# Tuning a minibinder against gamma-butyrobetaine dioxygenase

A tryptophan on a loop is the most distinctive residue at this site on gamma-butyrobetaine dioxygenase from Planctomycetia. A glutamate sits next to it, and the site extends across strands carrying a tyrosine, an arginine and some aliphatic side chains. The binder is a helical miniprotein of 92 residues.

Target sequence: MSNVPLDLQALRELGRLHVVWNDGETDFPFVFLRRQCQCAQCVNEWTGEQILDPASVSDDISVESMDLVGSYAVRIHWSDGHNSGLFTWDRLRELSRLLES

Starting binder: SRLRRALQAMLARVYREIAERAGEGMASRIMMRLARQFDMEYFYNDSRPDEIRYFIGALFYILRSELASGADVEVAFGVMKQYYDEVLRLAQ

Every structure and binding outcome here is computed rather than measured. Each round makes one mutation in the running best, initially the starting binder, and compares the two.

## 1. Arginine in place of Gln37

Arginine in place of Gln37 is predicted to make the binder less potent. The glutamine, on helix 2, hydrogen-bonds to the target's Thr88 and rests against both Thr88 and Asp90. The arginine variant has no reliably predicted binding pose, so there are no new contacts to explain the loss. Gln37 stays.

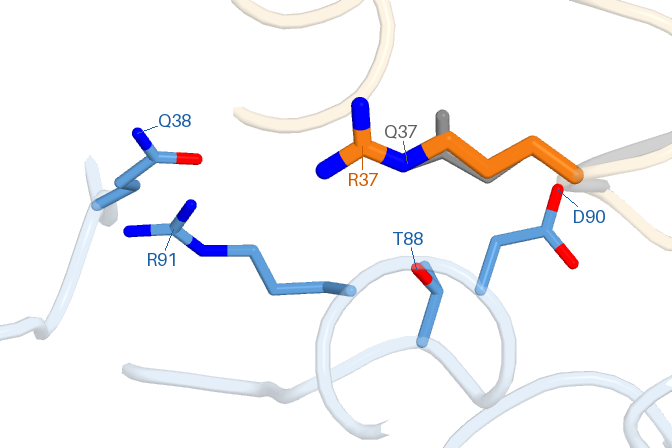
Arginine (orange) in place of Gln37 (gray), with the variant laid onto the earlier design's pose and target Gln38, Thr88, Asp90 and Arg91 in blue. Throughout, dashed lines are the polar contacts of just the one model drawn; the text goes by what most predictions agree on, which may be fewer bonds.

## 2. Glutamate in place of Tyr54

With glutamate in place of Tyr54, modelled binding suffers. This helix 4 tyrosine lies against the target's Gln38, Leu86 and Thr88. The variant cannot be placed on the target with confidence, but a reasonable inference is that a carboxylate, which is costly to remove from water, substitutes poorly for a broad ring. The running best keeps its tyrosine.

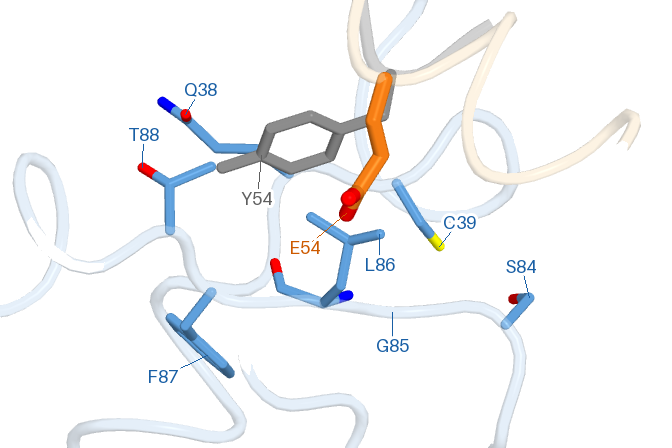
Glutamate in place of Tyr54, overlaid on the earlier design's pose, with target residues including Gln38, Leu86 and Thr88.

## 3. Lysine in place of Phe77

Predicted engagement with the target likely strengthens with lysine in place of Phe77. On helix 5, the phenylalanine leans on the target's loop tryptophan, Trp46. Lysine keeps that contact and adds a hydrogen bond to the Trp46 backbone. A nonaromatic chain may simply fit beside the indole better than a rigid ring does, so the hydrogen bond need not be the cause. Lys77 joins the running best.

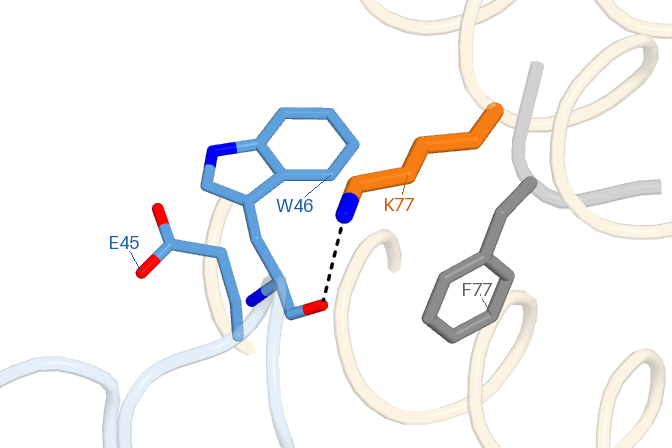
Lysine in place of Phe77, beside target Glu45 and Trp46.

## 4. Valine in place of Phe60

The computed effect of valine in place of Phe60 is strongly favorable. From helix 4, the phenylalanine touches the target's Trp46 and Thr47, whereas valine touches only Trp46. One turn along the helix, the binder's Arg64 gains a hydrogen bond to the Trp46 backbone.

The ring may have been too bulky to let the target loop settle against the helix. A side chain that touches less can still suit an interface better if it leaves room for its neighbors. Val60 is carried forward.

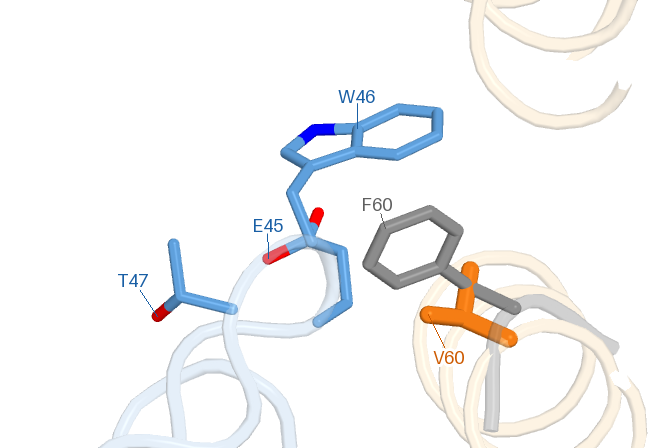
Valine in place of Phe60, with target Glu45, Trp46 and Thr47.

## 5. Glutamate in place of Arg48

Glutamate in place of Arg48 is expected to leave affinity about where it is. This binder loop arginine sits near the target's Arg75, so reversing its charge looks attractive on paper. The glutamate hardly reaches Arg75, though, and forms no salt bridge. Perhaps water and loop mobility already soften the repulsion. Arg48 remains.

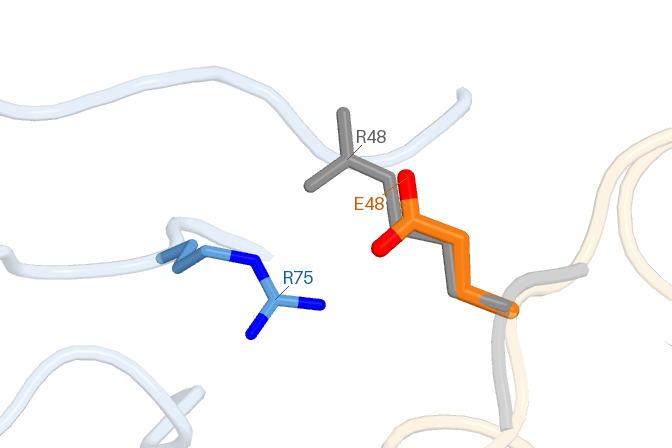
Glutamate in place of Arg48, shown with target Arg75.

## 6. Alanine in place of Arg53

Alanine in place of Arg53 renders the binder far less potent in the prediction. In the running best, this helix 4 arginine lies against the target's Ala40 and forms a salt bridge with Glu45. Alanine's methyl group scarcely reaches either. Both reach and charge probably matter, although this mutation removes them together and cannot tell them apart. Arg53 is retained.

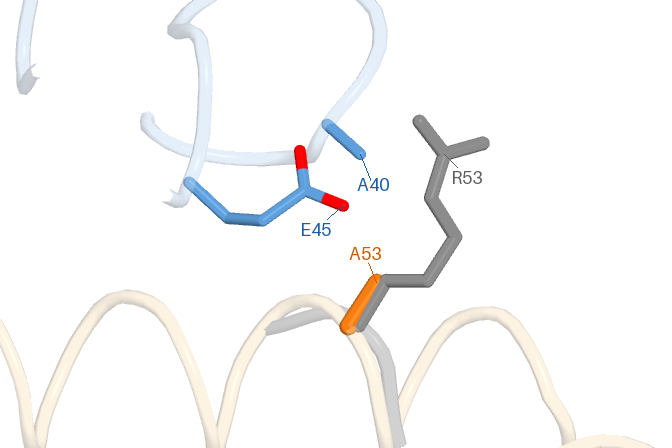
Alanine in place of Arg53, with target Ala40 and Glu45.

## 7. Histidine in place of Tyr84

Histidine in place of Tyr84 neither helps nor hurts modelled binding appreciably. The tyrosine, on helix 5, contacts the target's Trp46 and hydrogen-bonds to Glu45. Histidine keeps a ring against Trp46 but loses the hydrogen bond, which suggests that this bond adds little. The running best is unchanged.

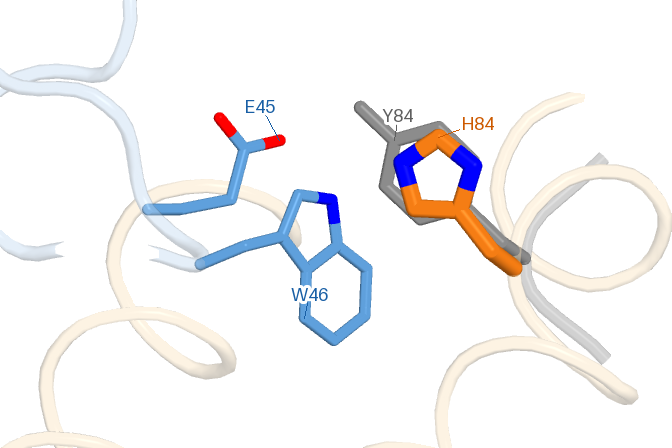
Histidine in place of Tyr84, near target Glu45 and Trp46.

## 8. Aspartate in place of Tyr54

With aspartate in place of Tyr54, predicted engagement likely fades sharply. The ring's contacts with the target's Gln38, Leu86 and Thr88 give way to a contact with Cys39 and a hydrogen bond to the Ala40 backbone. The binder's Glu51 also loses touch with target Val69.

The new hydrogen bond apparently cannot pay for the lost packing. Both acidic replacements fare badly here, pointing to a preference for a large, uncharged side chain. Tyr54 stays.

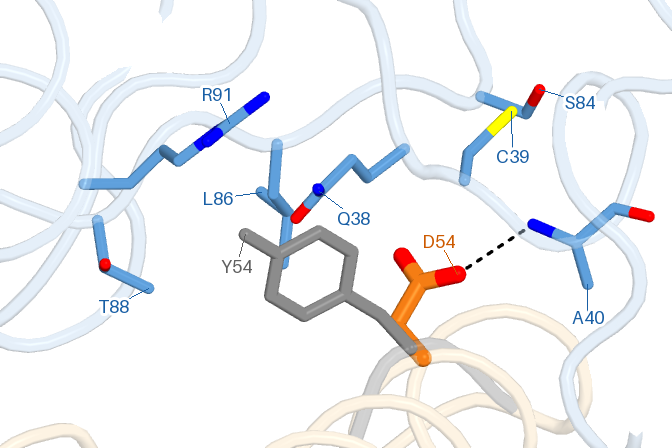
Aspartate in place of Tyr54, among target residues including Gln38, Cys39, Ala40, Leu86 and Thr88.

## 9. Arginine in place of Tyr61

Arginine in place of Tyr61 is expected to raise affinity. The tyrosine, on helix 4, makes no lasting contact with the target, while arginine reaches the target's Gln38. Elsewhere, binder Arg36 gains a salt bridge with target Asp90, and binder Tyr54 picks up target Cys39. The long, flexible side chain may help directly or through a small shift in how the binder sits. Arg61 enters the running best.

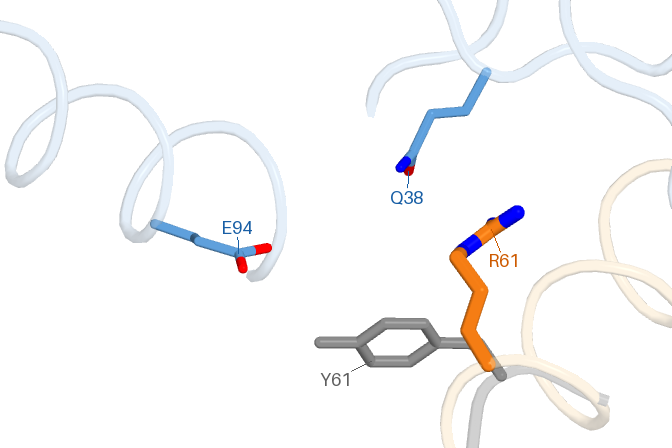
Arginine in place of Tyr61, with target Gln38 and Glu94.

## 10. Leucine in place of Lys77

Leucine in place of Lys77 leaves predicted potency about the same. It still rests on the target's Trp46, but cannot make lysine's hydrogen bond to the backbone. The contacts of binder Tyr54 with target Cys39 and of binder Arg64 with target Thr47 also lose their packing. This supports the idea that the gain in round 3 owes more to replacing the ring than to adding an amine. Lys77 is kept.

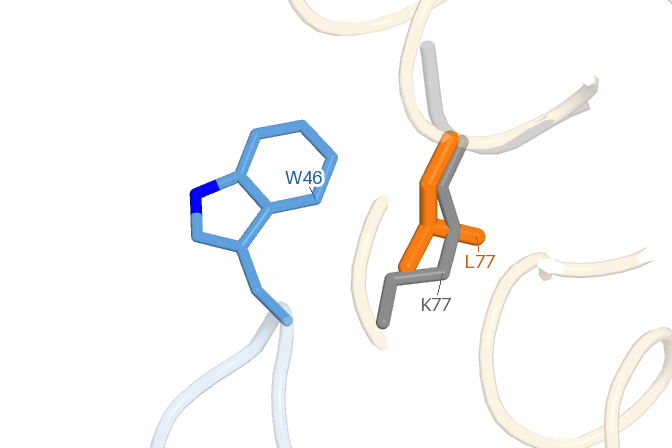
Leucine in place of Lys77, beside target Trp46.

## 11. Methionine in place of Phe43

Methionine in place of Phe43 helps computed binding. Both side chains extend from helix 3 to the target's Tyr72, so the contacts alone do not explain the improvement. Methionine's flexibility might let it fit the tyrosine ring more closely. Met43 is carried forward.

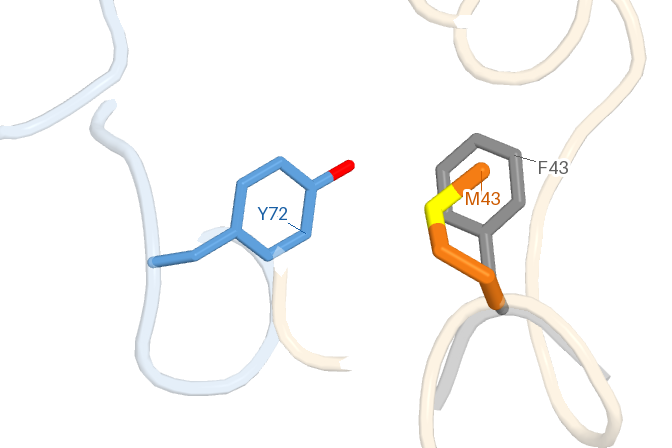
Methionine in place of Phe43, next to target Tyr72.

## 12. Arginine in place of Phe38

The predicted effect of arginine in place of the binder's Phe38 is unfavorable. Either residue at this loop position touches the target's Tyr72. With arginine, however, binder Asp39 loses its hydrogen bond to the backbone of target Ser71, and binder Met43 comes away from Tyr72. The phenylalanine may help hold its neighbors in position in a way that a mobile, charged side chain does not. Phe38 remains.

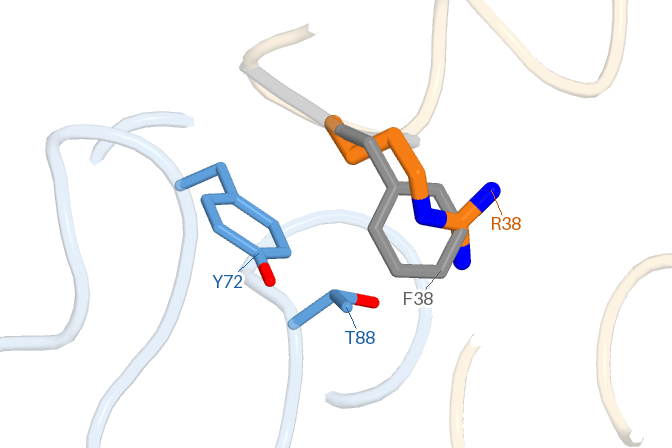
Arginine in place of Phe38, with target Tyr72 and Thr88.

## 13. Methionine in place of Arg64

Methionine in place of Arg64 is expected to leave affinity essentially intact. The helix 4 arginine hydrogen-bonds to the backbone of the target's Trp46 and Thr47 and lies along Thr47. Methionine preserves only the packing.

Hydrogen bonds at an interface replace bonds to water, so their net value can be small. That also makes the Arg64 bond an unlikely explanation for the large gain in round 4. The running best keeps Arg64.

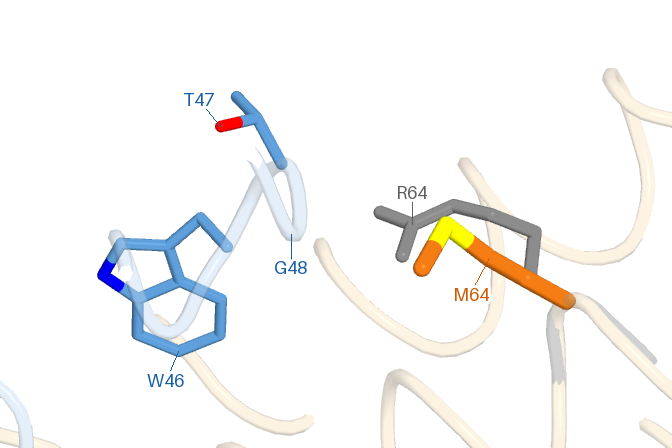
Methionine in place of Arg64, alongside target Trp46, Thr47 and Gly48.

## 14. Alanine in place of Ile62

Alanine in place of Ile62 makes the binder neither clearly more nor less potent in the model. Neither residue at this helix 4 position has a stable contact with the target. The binder's Gln37 regains the hydrogen bond and packing with target Thr88 that it has in the starting design, with no evident benefit. Ile62 stays.

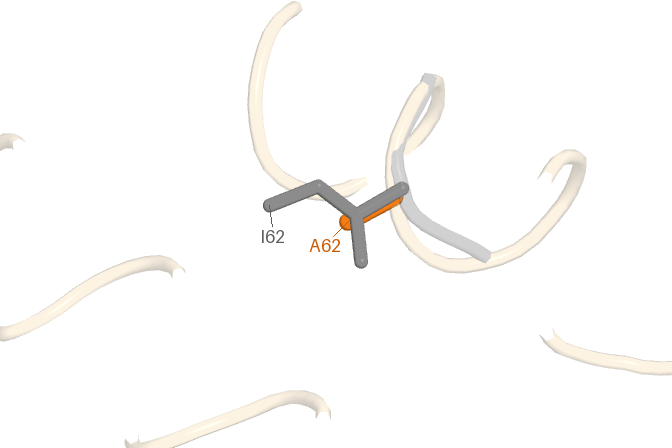
Alanine in place of Ile62, with no target residue close enough to be drawn.

## 15. Methionine in place of Gln37

Modelled binding is little changed by methionine in place of Gln37. In the running best, the glutamine touches only the target's Asp90, and methionine does the same. Binder Tyr84 also gains packing against target Glu45. Taken with round 1, this suggests that the position accepts a neutral side chain of similar size more readily than the longer, charged arginine. The mutation is not kept.

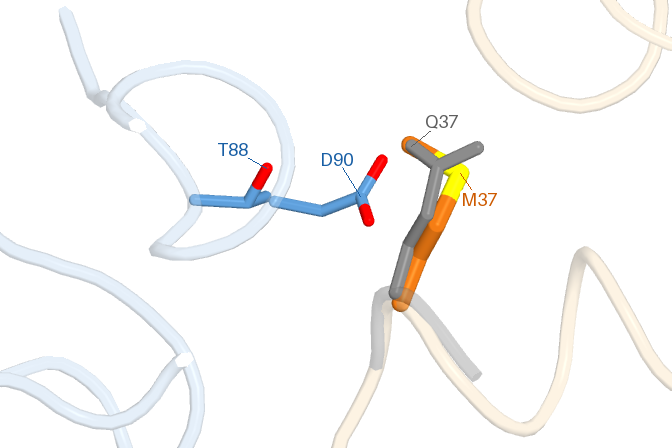
Methionine in place of Gln37, near target Thr88 and Asp90.

## 16. Isoleucine in place of Gly57

Predicted engagement likely drops steeply with isoleucine in place of Gly57. The glycine, on helix 4, only grazes the target's Glu45, while isoleucine meets Cys39, Ala40, Val43 and Glu45. Binder Gln37 regains its contacts with target Thr88, but binder Asp39 loses its bond to the target's Ser71 backbone, and binder Arg61 leaves target Gln38.

Such scattered changes suggest that the branched side chain acts as a wedge, shifting the binder even as it adds contacts of its own. Gly57 is retained.

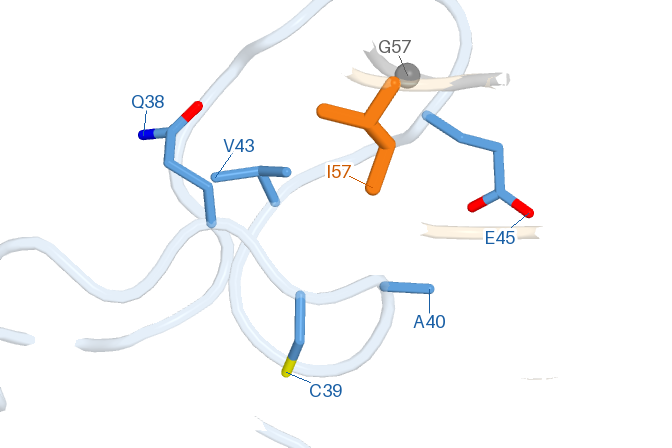
Isoleucine in place of Gly57, with target Gln38, Cys39, Ala40, Val43 and Glu45.

## 17. Glutamate in place of Ser28

The computed effect of glutamate in place of Ser28 is essentially nil. This helix 2 position has no persistent contact with the target before or after, so the added charge presumably has no partner there to attract or repel. The running best stands.

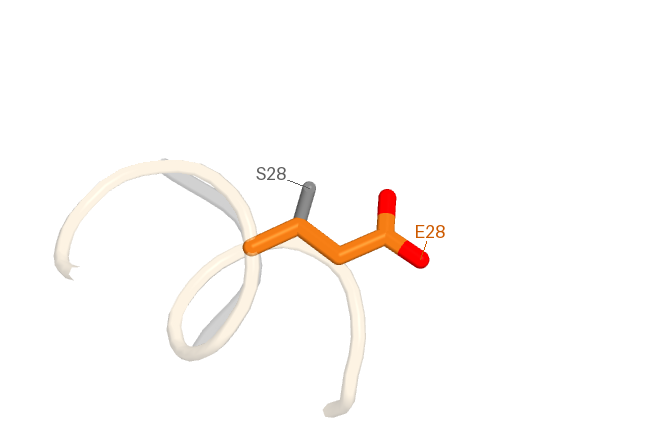
Glutamate in place of Ser28, with no target residue near enough to show.

## 18. Isoleucine in place of Lys77

Isoleucine in place of Lys77 is expected to keep affinity about level. Like leucine, it stays against the target's Trp46 without the backbone hydrogen bond. Binder Arg64 also loses its bond to the backbone of target Thr47. Lysine, leucine and isoleucine all offer aliphatic carbon to the indole, which seems to be enough. Lys77 stays.

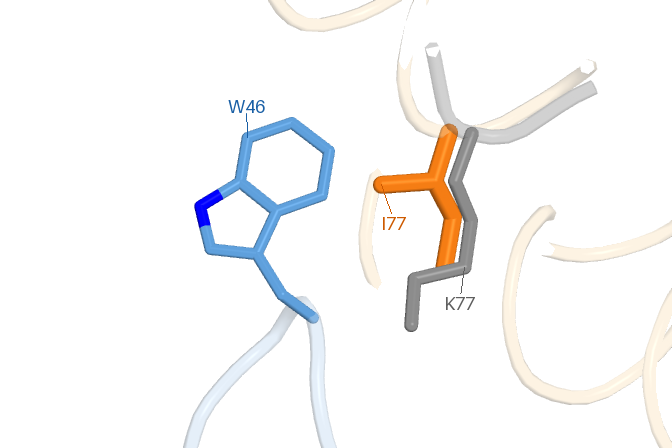
Isoleucine in place of Lys77, beside target Trp46.

## The overall best

The best design is the one from round 11, carrying Met43, Val60, Arg61 and Lys77. Its predicted binding is far better than that of the starting binder, and its interface is modelled with confidence.

Final binder: SRLRRALQAMLARVYREIAERAGEGMASRIMMRLARQFDMEYMYNDSRPDEIRYFIGALVRILRSELASGADVEVAKGVMKQYYDEVLRLAQ

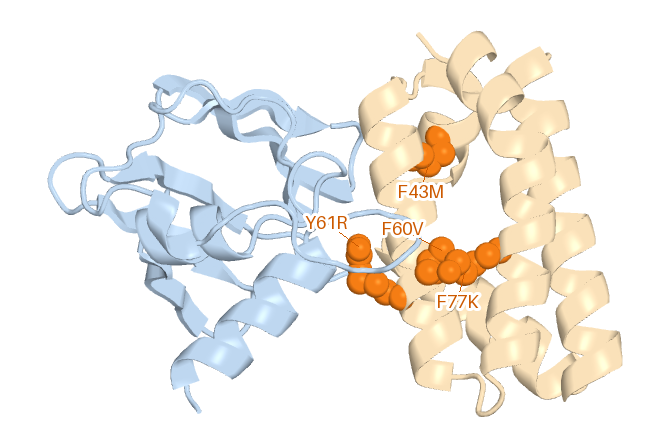
The whole final complex, with the target in pale blue, the binder in pale orange and the side chains that differ from the start as orange spheres.

## What this target wants from a binder

Around the target's Trp46, the predictions favor packing without excess bulk. The binder's Ile56, Val60, Lys77, Met80, Lys81 and Tyr84 all meet this residue. Valine is much preferred to phenylalanine at 60, and lysine is preferred to phenylalanine at 77, where leucine and isoleucine do about as well as lysine.

Along binder helix 4, they favor arginine at 53 to pair with target Glu45, tyrosine at 54 to cover target Gln38, Leu86 and Thr88, glycine at 57, and arginine at 61 to reach target Gln38. The binder's Asp50 and Glu51 form salt bridges with target Arg75, though no round tests them.

The target's Tyr72 is met by the binder's Phe38, Asp39, Tyr42 and Met43. Here the predictions favor phenylalanine over arginine at 38, and methionine over phenylalanine at 43.

The changes predicted to hurt most are aspartate at 54, alanine at 53 and isoleucine at 57, and glutamate at 54 and arginine at 37 are also best avoided. Hydrogen bonds from binder positions 64, 77 and 84 can each be given up at little predicted cost, so around the tryptophan loop the predictions favor getting side-chain size and shape to fit first.